# An antibody Fv against an integrase DNA-binding domain

Let's begin with the surface our binder covers: a set of strands and their adjoining loops, where arginines and lysines lie among aromatic and leucine side chains. It belongs to an integrase DNA-binding domain-containing protein from Helicobacter sp. 13S00482-2.

Here is the target: MTELEIKNAKPKEKDYFLSDIKGLRLLVHHLGYKYWQYRYTHQKRRKLINLGSYPHVSLLQARKKALEYQELILNH

And here is the starting Fv: VH: QVQLQESGPGLVKPSETLSLTCTVSGSTSEDDRWHWVRQPPGKGLEGLGVINYEGDADYNSALMSRVTISKDNSKSQVSLKMSSLTAADTAVYYCARDDWNTGLDVWGQGTTVTVSS VL: DIQMTQSPSSLSASLGDRVTISCSASQGILQNLNWYQQKPDGTVKLLIYYALPLYSGVPSRFSGSGSGTDYTLTISSLQPEDIATYYCQQGFSNIVTFGGGTKLEIK

In silico complex, binder last:
């Protein structure tokens, strides 16, 4: 995804997601808020981590956080 | 839309085994996890355990010697068994779904279990 | 298991008041913190998941905040239908654990 796509993402009646690199997504909340999330599987368990809110956490920052978590998970 | 309904005996004697069933209806996915949660009278919510689509279960450490959670995908059922019951196990028992998007977003109505001689 | 400490255990407030409920985890949980409302009839509903987002259908007077070990649920203007017991719950570990609950009453 791009910064322009994020800025143009409008709220809908229900929450929806924009996908990016593996595991990283942006929750577009029905009230208009945007939250970064990282989804992964560890030892057959499905997990989700909140990486912070857009625009305080930029797309580049969210990608960096997601890659750091991916590295930590692979080492365990 | 997912709906959950607990069923089982309302009255059980001490030292016996409790068996509860959660019947799942509606659209589900392999990302869904199924929880058992109880609430003794006048007290808070206590997680008993969780089971995933693959059948892997995790249990509350204080109860794990007495609790077994299982599922039957063909009947859309999740079961709880708890052995060696005492009066402290008197509670409302809930089943709940979490998907990989939110928390425990779907709850059953709960079923009351009384452990009494 | 991760211990969740919730305060206060009970609270009385007037209609229109701002209400704040606190929840503390025994270790960092990376915002894997959910809030639930249990009505007097026993019905349990998800309010807030992963510390911040409101679940579908939850009024905007509810909000969540926090990070690390310390989290807060806020009701900006208390309404009559908010009479309930509120629970925090961590989802960081495989097994969920709940706070002790906060019983909210209206004067």
């Amino acid at each position: 995804m791009t910064e322009l796509e994020i800025k143009n993402a409008k709220p809908k009646e229900k929450d929806y997601f924009l996908s990016d690199i593996k595991g990283l997504r942006l929750l577009v909340h029905h009230l208009g808020y945007k939250y970064w999330q990282y989804r992964y599987t560890h030892q057959k368990r499905r997990k989700l981590i909140n990486l912070g809110s857009y625009p305080h956490v930029s797309l580049l920052q969210a990608r960096k956080k997601a890659l750091e978590y991916q590295e930590l998970i692979l080492n365990h | 839309q997912v709906q959950l309904q607990e069923s089982g005996p309302g009255l059980v004697k001490p030292s016996e085994t409790l068996s509860l069933t959660c019947t799942v209806s509606g659209s589900t996915s392999e990302d869904d996890r199924w929880h058992w949660v109880r609430q003794p009278p006048g007290k808070g919510l206590e997680g008993l355990g969780v089971i995933n689509y693959e059948g892997d279960a995790d249990y509350n450490s204080a109860l794990m010697s007495r609790v077994t959670i299982s599922k039957d995908n063909s009947k859309s059922q999740v079961s709880l068994k708890m052995s060696s019951l005492t009066a402290a196990d008197t509670a409302v028992y809930y089943c709940a779904r979490d998907d990989w998007n939110t928390g425990l977003d779907v709850w059953g109505q709960g079923t009351t279990v009384t452990v009494s001689s | 298991d991760i211990q969740m400490t919730q305060s206060p255990s009970s609270l009385s407030a007037s209609l229109g008041d701002r209400v704040t409920i606190s929840c503390s985890a025994s270790q960092g949980i990376l915002q894997n913190l959910n809030w639930y409302q249990q009505k007097p009839d026993g019905t349990v509903k998800l309010l807030i998941y992963y510390a911040l987002p409101l679940y579908s259908g939850v009024p905007s007077r509810f909000s969540g905040s926090g990070s690390g070990t310390d989290y807060t649920l806020t009701i900006s203007s208390l309404q009559p239908e908010d009479i309930a017991t509120y629970y925090c719950q961590q989802g960081f570990s495989n097994i969920v654990t709940f706070g002790g609950g906060t019983k909210l009453e209206i004067k």

Every structure and every effect on binding comes from a prediction model, so treat them as informed guesses, not measurements. Binder residues take the prefix H: for the heavy chain or L: for the light, numbered sequentially along each chain, while target residues have no prefix. Each round is compared with the incumbent, the best design so far. At the outset that is the starting Fv, which the model cannot place on the target with confidence.

## The CDR loops and the target's arginines

Round one makes the replacement L:S93D in CDR-L3. Seemingly, the variant's predicted affinity is higher than that of the starting design. A confident pose appears, with the aspartate forming a salt bridge to R45. Serine has no charge to offer an arginine, so the new carboxylate plausibly helps anchor the loop. This is our new incumbent.

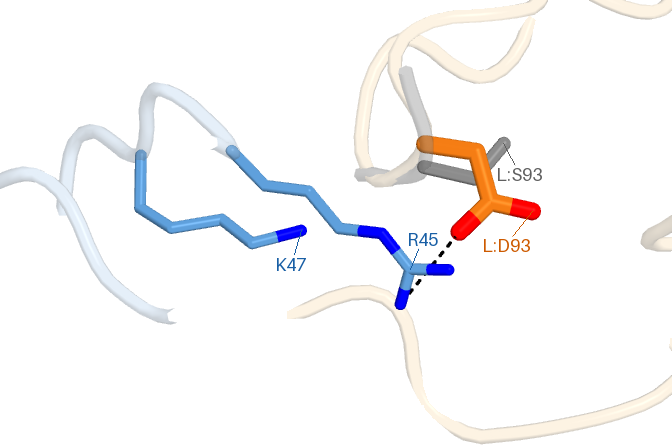
L:S93D near R45 and K47, with the old binder laid onto the new pose; in the close-ups, old side chains are gray, new ones orange and target residues blue. The close-ups each come from a single predicted structure, whose polar contacts are dashed; only those that persist from model to model count as bonds in the text.

Round two combines L:L52Q in CDR-L2 with L:D93V. With these, the binder is predicted to hold the target far less firmly, and no reliable pose remains. L:L52 only grazes Y35 and N50 in the incumbent, whereas L:D93 makes the bridge to R45, which valine cannot. I suspect the lost charge, but the pair cannot be separated.

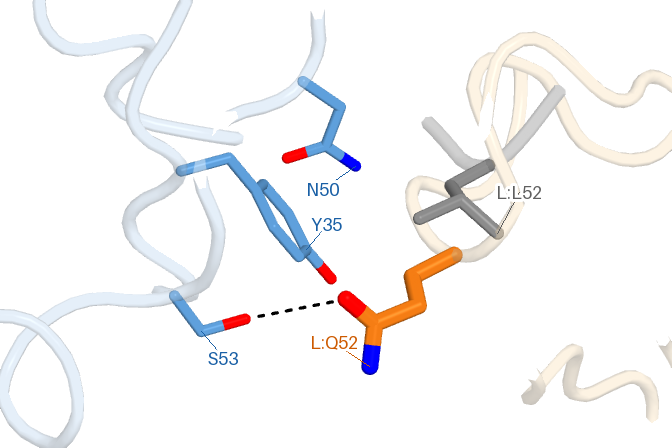
L:L52Q with the target's Y35, N50 and S53.

Round three brings H:T28V, H:N101D and L:I95V. Carrying them, the binder forms a stronger modelled interaction than the incumbent. Neither H:28 nor L:95 touches the target steadily, before or after. H:101, in CDR-H3, stays against F17 and trades hydrogen bonds to R25 and R39 for salt bridges, while H:W100 loses a backbone hydrogen bond to R39. An acid beside two arginines makes chemical sense, but we cannot credit it alone. All three go forward.

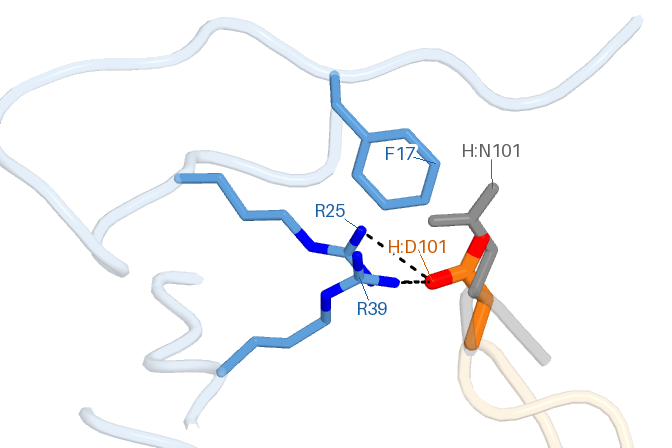
H:N101D with F17, R25 and R39.

## The light chain and the target's strands

Round four tries L:L30S in CDR-L1 and L:Y50H in CDR-L2. The computed verdict on this pair: strongly affinity-reducing. The leucine rests on I49, whereas serine merely brushes I49 and N50. Histidine keeps the tyrosine's contact with L48 and its backbone hydrogen bond to N50, and adds a hydrogen bond to Q37. Perhaps two smaller side chains give up more nonpolar surface than that bond repays.

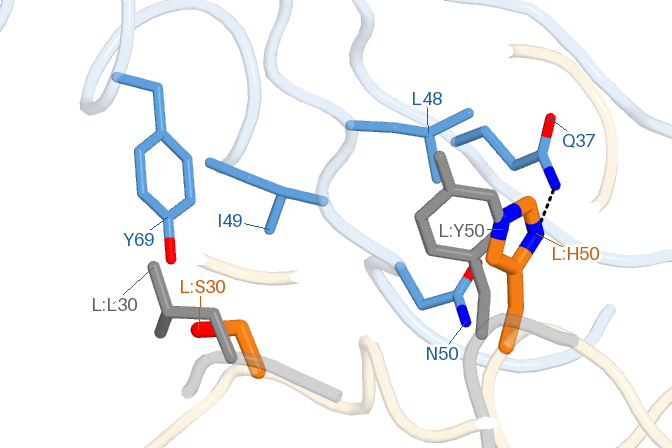
L:Y50H and L:L30S with Q37, L48, I49, N50 and Y69.

In round five, the variant with H:D32S and L:N32F is predicted to be sharply affinity-lowering. The model can no longer place it confidently. H:D32 hardly reaches R46 in the incumbent, but L:N32 hydrogen-bonds to the backbone of L48. A bulky phenyl ring cannot make that bond, which makes it the likelier, though unproven, cause.

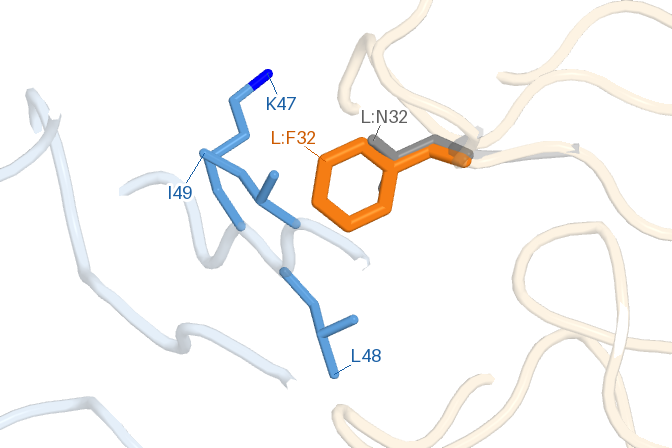
L:N32F near K47, L48 and I49, with the variant laid onto the earlier design's pose.

Round six is L:P53L, in CDR-L2. Its affinity appears far lower than the incumbent's in the prediction. Proline sits against L27 and Y35, and with leucine the pose becomes uncertain. Both side chains are nonpolar, so the difference may lie in their shape or in how they hold the loop.

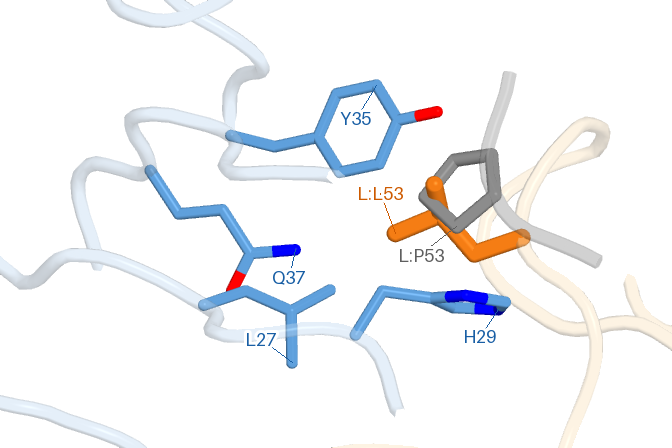
L:P53L with L27, H29, Y35 and Q37.

With round seven's H:E54S and L:Y55F, the binder is expected to hold the target about as firmly. H:54, in CDR-H2, has no lasting contact in either form, and L:55 just skims H30 with or without its hydroxyl. These look like peripheral positions, and we keep the incumbent.

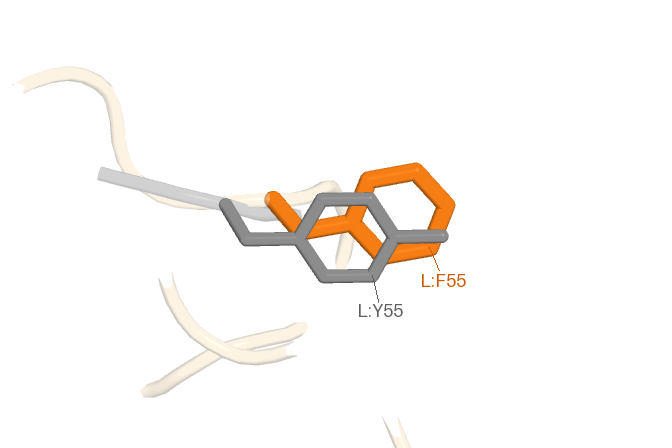
L:Y55F, with no target residue close enough to be drawn.

Round eight tries L:P53F. Carrying it, the binder makes a stronger predicted interaction than the incumbent. The ring keeps proline's partners, L27 and Y35, and extends to Y33 and N50. Elsewhere, L:N94 gains a hydrogen bond to the backbone of K44, while L:L30 leaves I49 and L:Y49 leaves L27. A broad, flat ring presumably covers this patch in a way that branched leucine cannot. We carry it forward.

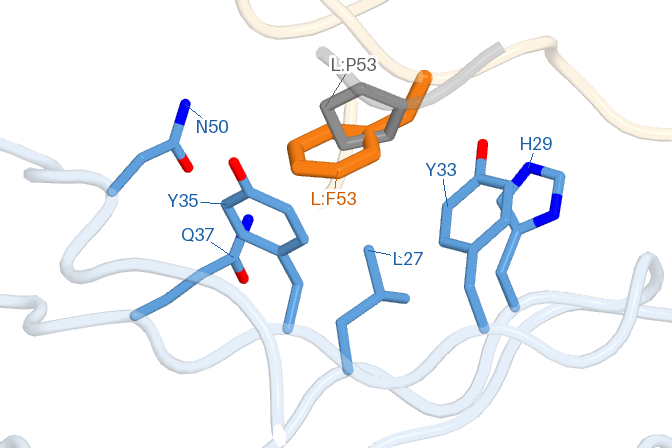
L:P53F with L27, H29, Y33, Y35, Q37 and N50.

Round nine adds a single hydroxyl through L:F53Y. The predicted effect: strongly affinity-reducing. Tyrosine still lies on L27, Y35 and N50, and even hydrogen-bonds to N50, but it loses Y33. Farther off, H:R33 gains a hydrogen bond to the K44 backbone and H:W100 loses one to the K47 backbone. The hydroxyl may shift the ring's seating, though these contacts hardly explain so large a drop.

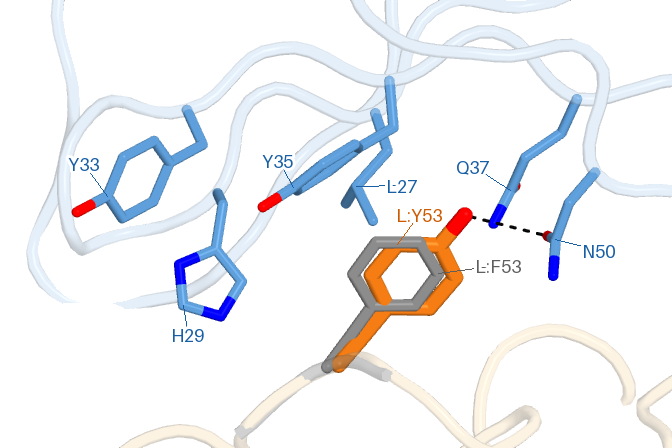
L:F53Y with L27, H29, Y33, Y35, Q37 and N50.

## CDR-H3 and the surrounding loops

Round ten's variant, H:W100Q, comes out as affinity-lowering in the model. Tryptophan spreads across R39, Y40 and R46 and hydrogen-bonds to the K47 backbone. Glutamine packs against R46 alone, with a backbone hydrogen bond to R39. H:D31 and H:R33 also lose contacts with R46. Arginines stack well on a wide aromatic face, and the indole probably supplies one.

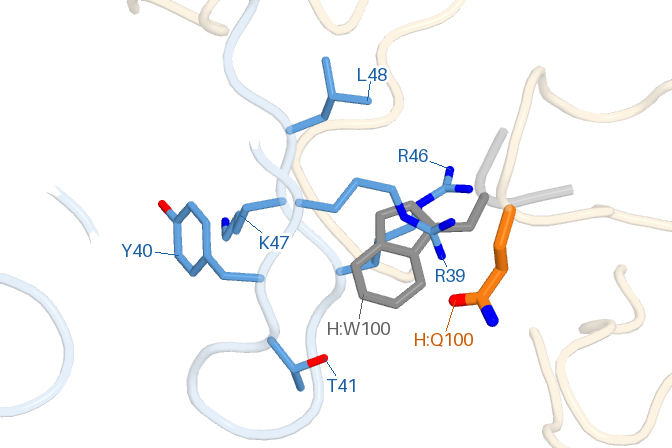
H:W100Q with R39, Y40, T41, R46, K47 and L48.

Round eleven pairs L:N32M with L:L52G. Seemingly, the predicted affinity falls far below the incumbent's, and no dependable pose emerges. Methionine lacks the amide that bonds to the L48 backbone, and glycine removes the side chain now resting on Y35. Either loss could be responsible.

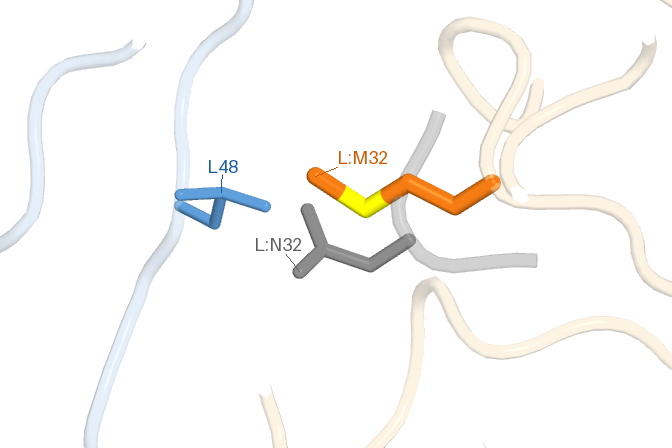
L:N32M beside the target's L48.

Round twelve makes H:Y53N and H:D101N, and with them the modelled binder holds the target more firmly. H:53, in CDR-H2, makes no stable contact either way. H:101, an asparagine again, remains on F17 and exchanges its salt bridges for hydrogen bonds to R25 and R39, adding one from its backbone to R25. H:W100 loses its bond to K47. We cannot apportion the gain, but those salt bridges seem dispensable, so be cautious about crediting them in round three. Both replacements enter the incumbent.

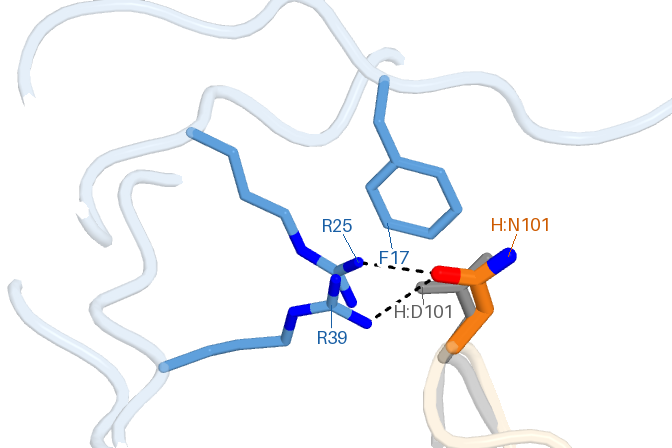
H:D101N with F17, R25 and R39.

Round thirteen tries L:D93N and L:N94K. Carrying these, the binder forms a far weaker computed interaction. The bridge to R45 dwindles to a glancing touch, and the lysine lies against K44 and R45 without asparagine's bond to the K44 backbone. H:D31 also loses a salt bridge to R39, and H:N101 its backbone bond to R25. Together the replacements make CDR-L3 more positive, which probably suits this basic stretch poorly.

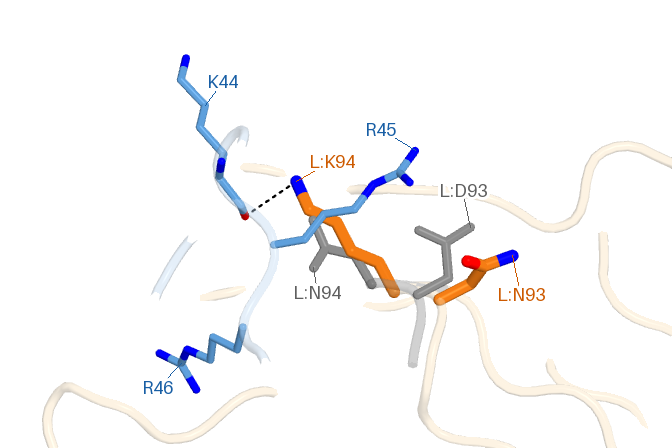
L:N94K and L:D93N with K44, R45 and R46.

## Across the heavy and light chain contacts

Round fourteen combines H:D31E, L:L52I and L:L54Y. The model's verdict: strongly affinity-reducing, with no trustworthy pose. In the incumbent, H:D31 bridges to R39 and bonds through its backbone to R46, L:L52 leans on Y35, and the L:L54 backbone bonds to H29. A longer acid or a bulkier ring might upset that geometry, but we cannot tell which replacement matters.

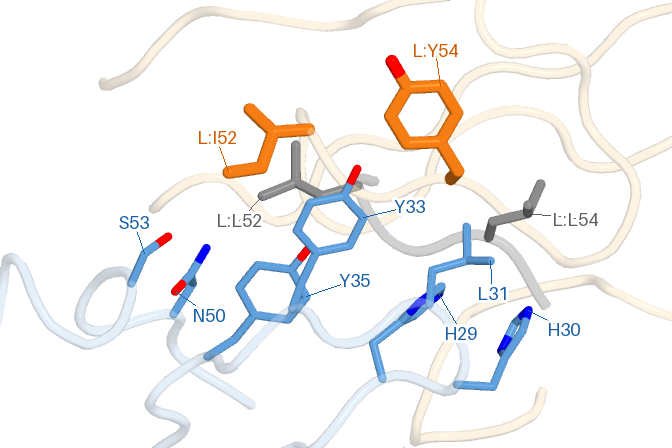
L:L54Y and L:L52I with the target's H29, H30, L31, Y33, Y35, N50 and S53.

In round fifteen, H:W100Y is predicted to be severely affinity-lowering. Where tryptophan covers R39, Y40 and R46, tyrosine gives no settled pose. Being aromatic is apparently not enough, and the indole's size and shape may be what counts. Why tyrosine fares worse than glutamine, the contacts do not say.

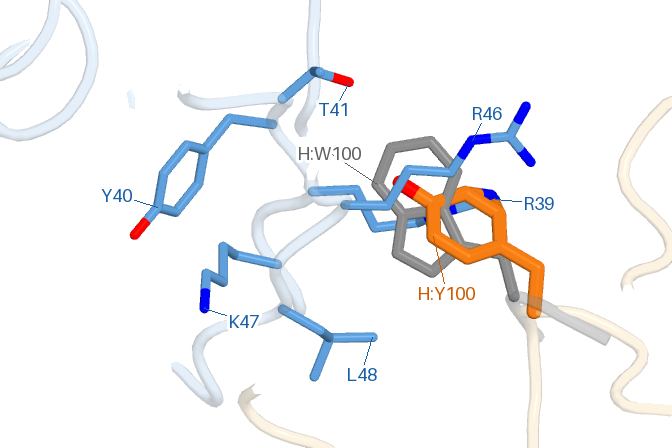
H:W100Y with R39, Y40, T41, R46, K47 and L48.

Round sixteen takes H:W100L with L:L52F. The variant's expected affinity is far lower than the incumbent's, and its placement is again uncertain. Leucine offers much less surface to R39, Y40 and R46, while phenylalanine adds bulk beside Y35. This fits the other replacements of the tryptophan, although the light chain change could contribute.

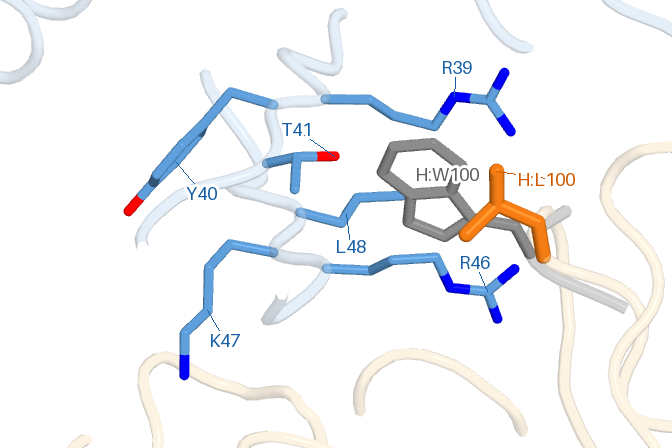
H:W100L near R39, Y40 and R46, with the variant laid onto the earlier design's pose.

With round seventeen's H:R33Y and L:L52I, the binder is predicted to hold the target about as firmly. Tyrosine keeps the packing against R46 and removes a close pairing of positive charges, while isoleucine scarcely reaches Y35. L:F53 picks up H29 and L:N94 bonds to the R46 backbone, but L:D93 loses its bridge to R45. Gains and losses may cancel, and the incumbent stays. Notice that L:L52I is tolerated here, which points tentatively to its companions in round fourteen.

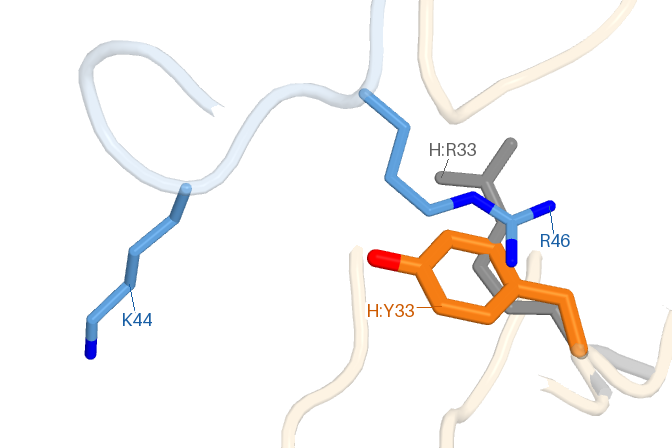
H:R33Y with K44 and R46.

Round eighteen tries L:F53V and L:F92W. Carrying them, the binder has a far weaker modelled interaction than the incumbent. Valine still touches L27 and Y35 but no longer reaches N50. In CDR-L3, tryptophan preserves phenylalanine's packing and backbone hydrogen bond with K47. The loss of the ring at L:53 is the more visible change, though it is not isolated.

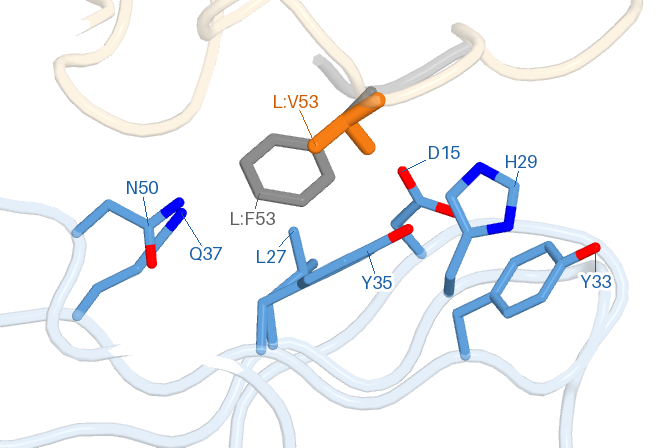
L:F53V with D15, L27, H29, Y33, Y35, Q37 and N50.

## The whole interface

The best design overall comes from round twelve. It carries H:T28V, H:Y53N, L:P53F, L:S93D and L:I95V, has a confident pose, and is predicted to bind far better than the start.

Here is its sequence: VH: QVQLQESGPGLVKPSETLSLTCTVSGSVSEDDRWHWVRQPPGKGLEGLGVINNEGDADYNSALMSRVTISKDNSKSQVSLKMSSLTAADTAVYYCARDDWNTGLDVWGQGTTVTVSS VL: DIQMTQSPSSLSASLGDRVTISCSASQGILQNLNWYQQKPDGTVKLLIYYALFLYSGVPSRFSGSGSGTDYTLTISSLQPEDIATYYCQQGFDNVVTFGGGTKLEIK

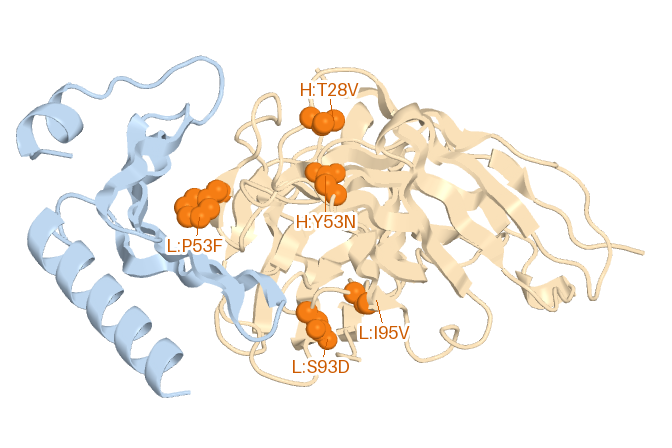
The final complex, with the target pale blue, the binder pale orange and side chains that differ from the start as orange spheres.

So what does this target want? The predictions favor two well-fitted rings: tryptophan at H:100, across R39, Y40 and R46, and phenylalanine at L:53, on L27, Y35 and N50. They also favor aspartate at L:93, facing R45. These three have the support of single replacements.

Around them, the modelled interface uses acids at H:31 and H:98 against R39 and R46, and asparagine at H:101 against R25 and R39, with no apparent need for a charge there. Asparagines at L:32 and L:94 bond to the target's backbone, while L:Y50, L:L52 and L:F92 pack against L48, Y35 and K47. The evidence for these is less direct.

The predictions argue against making CDR-L3 more positive, putting nonpolar bulk at L:32, or assuming that one aromatic can stand in for another. Above all, they favor a close fit at the two rings, where even an extra hydrogen bond need not make up for a changed shape.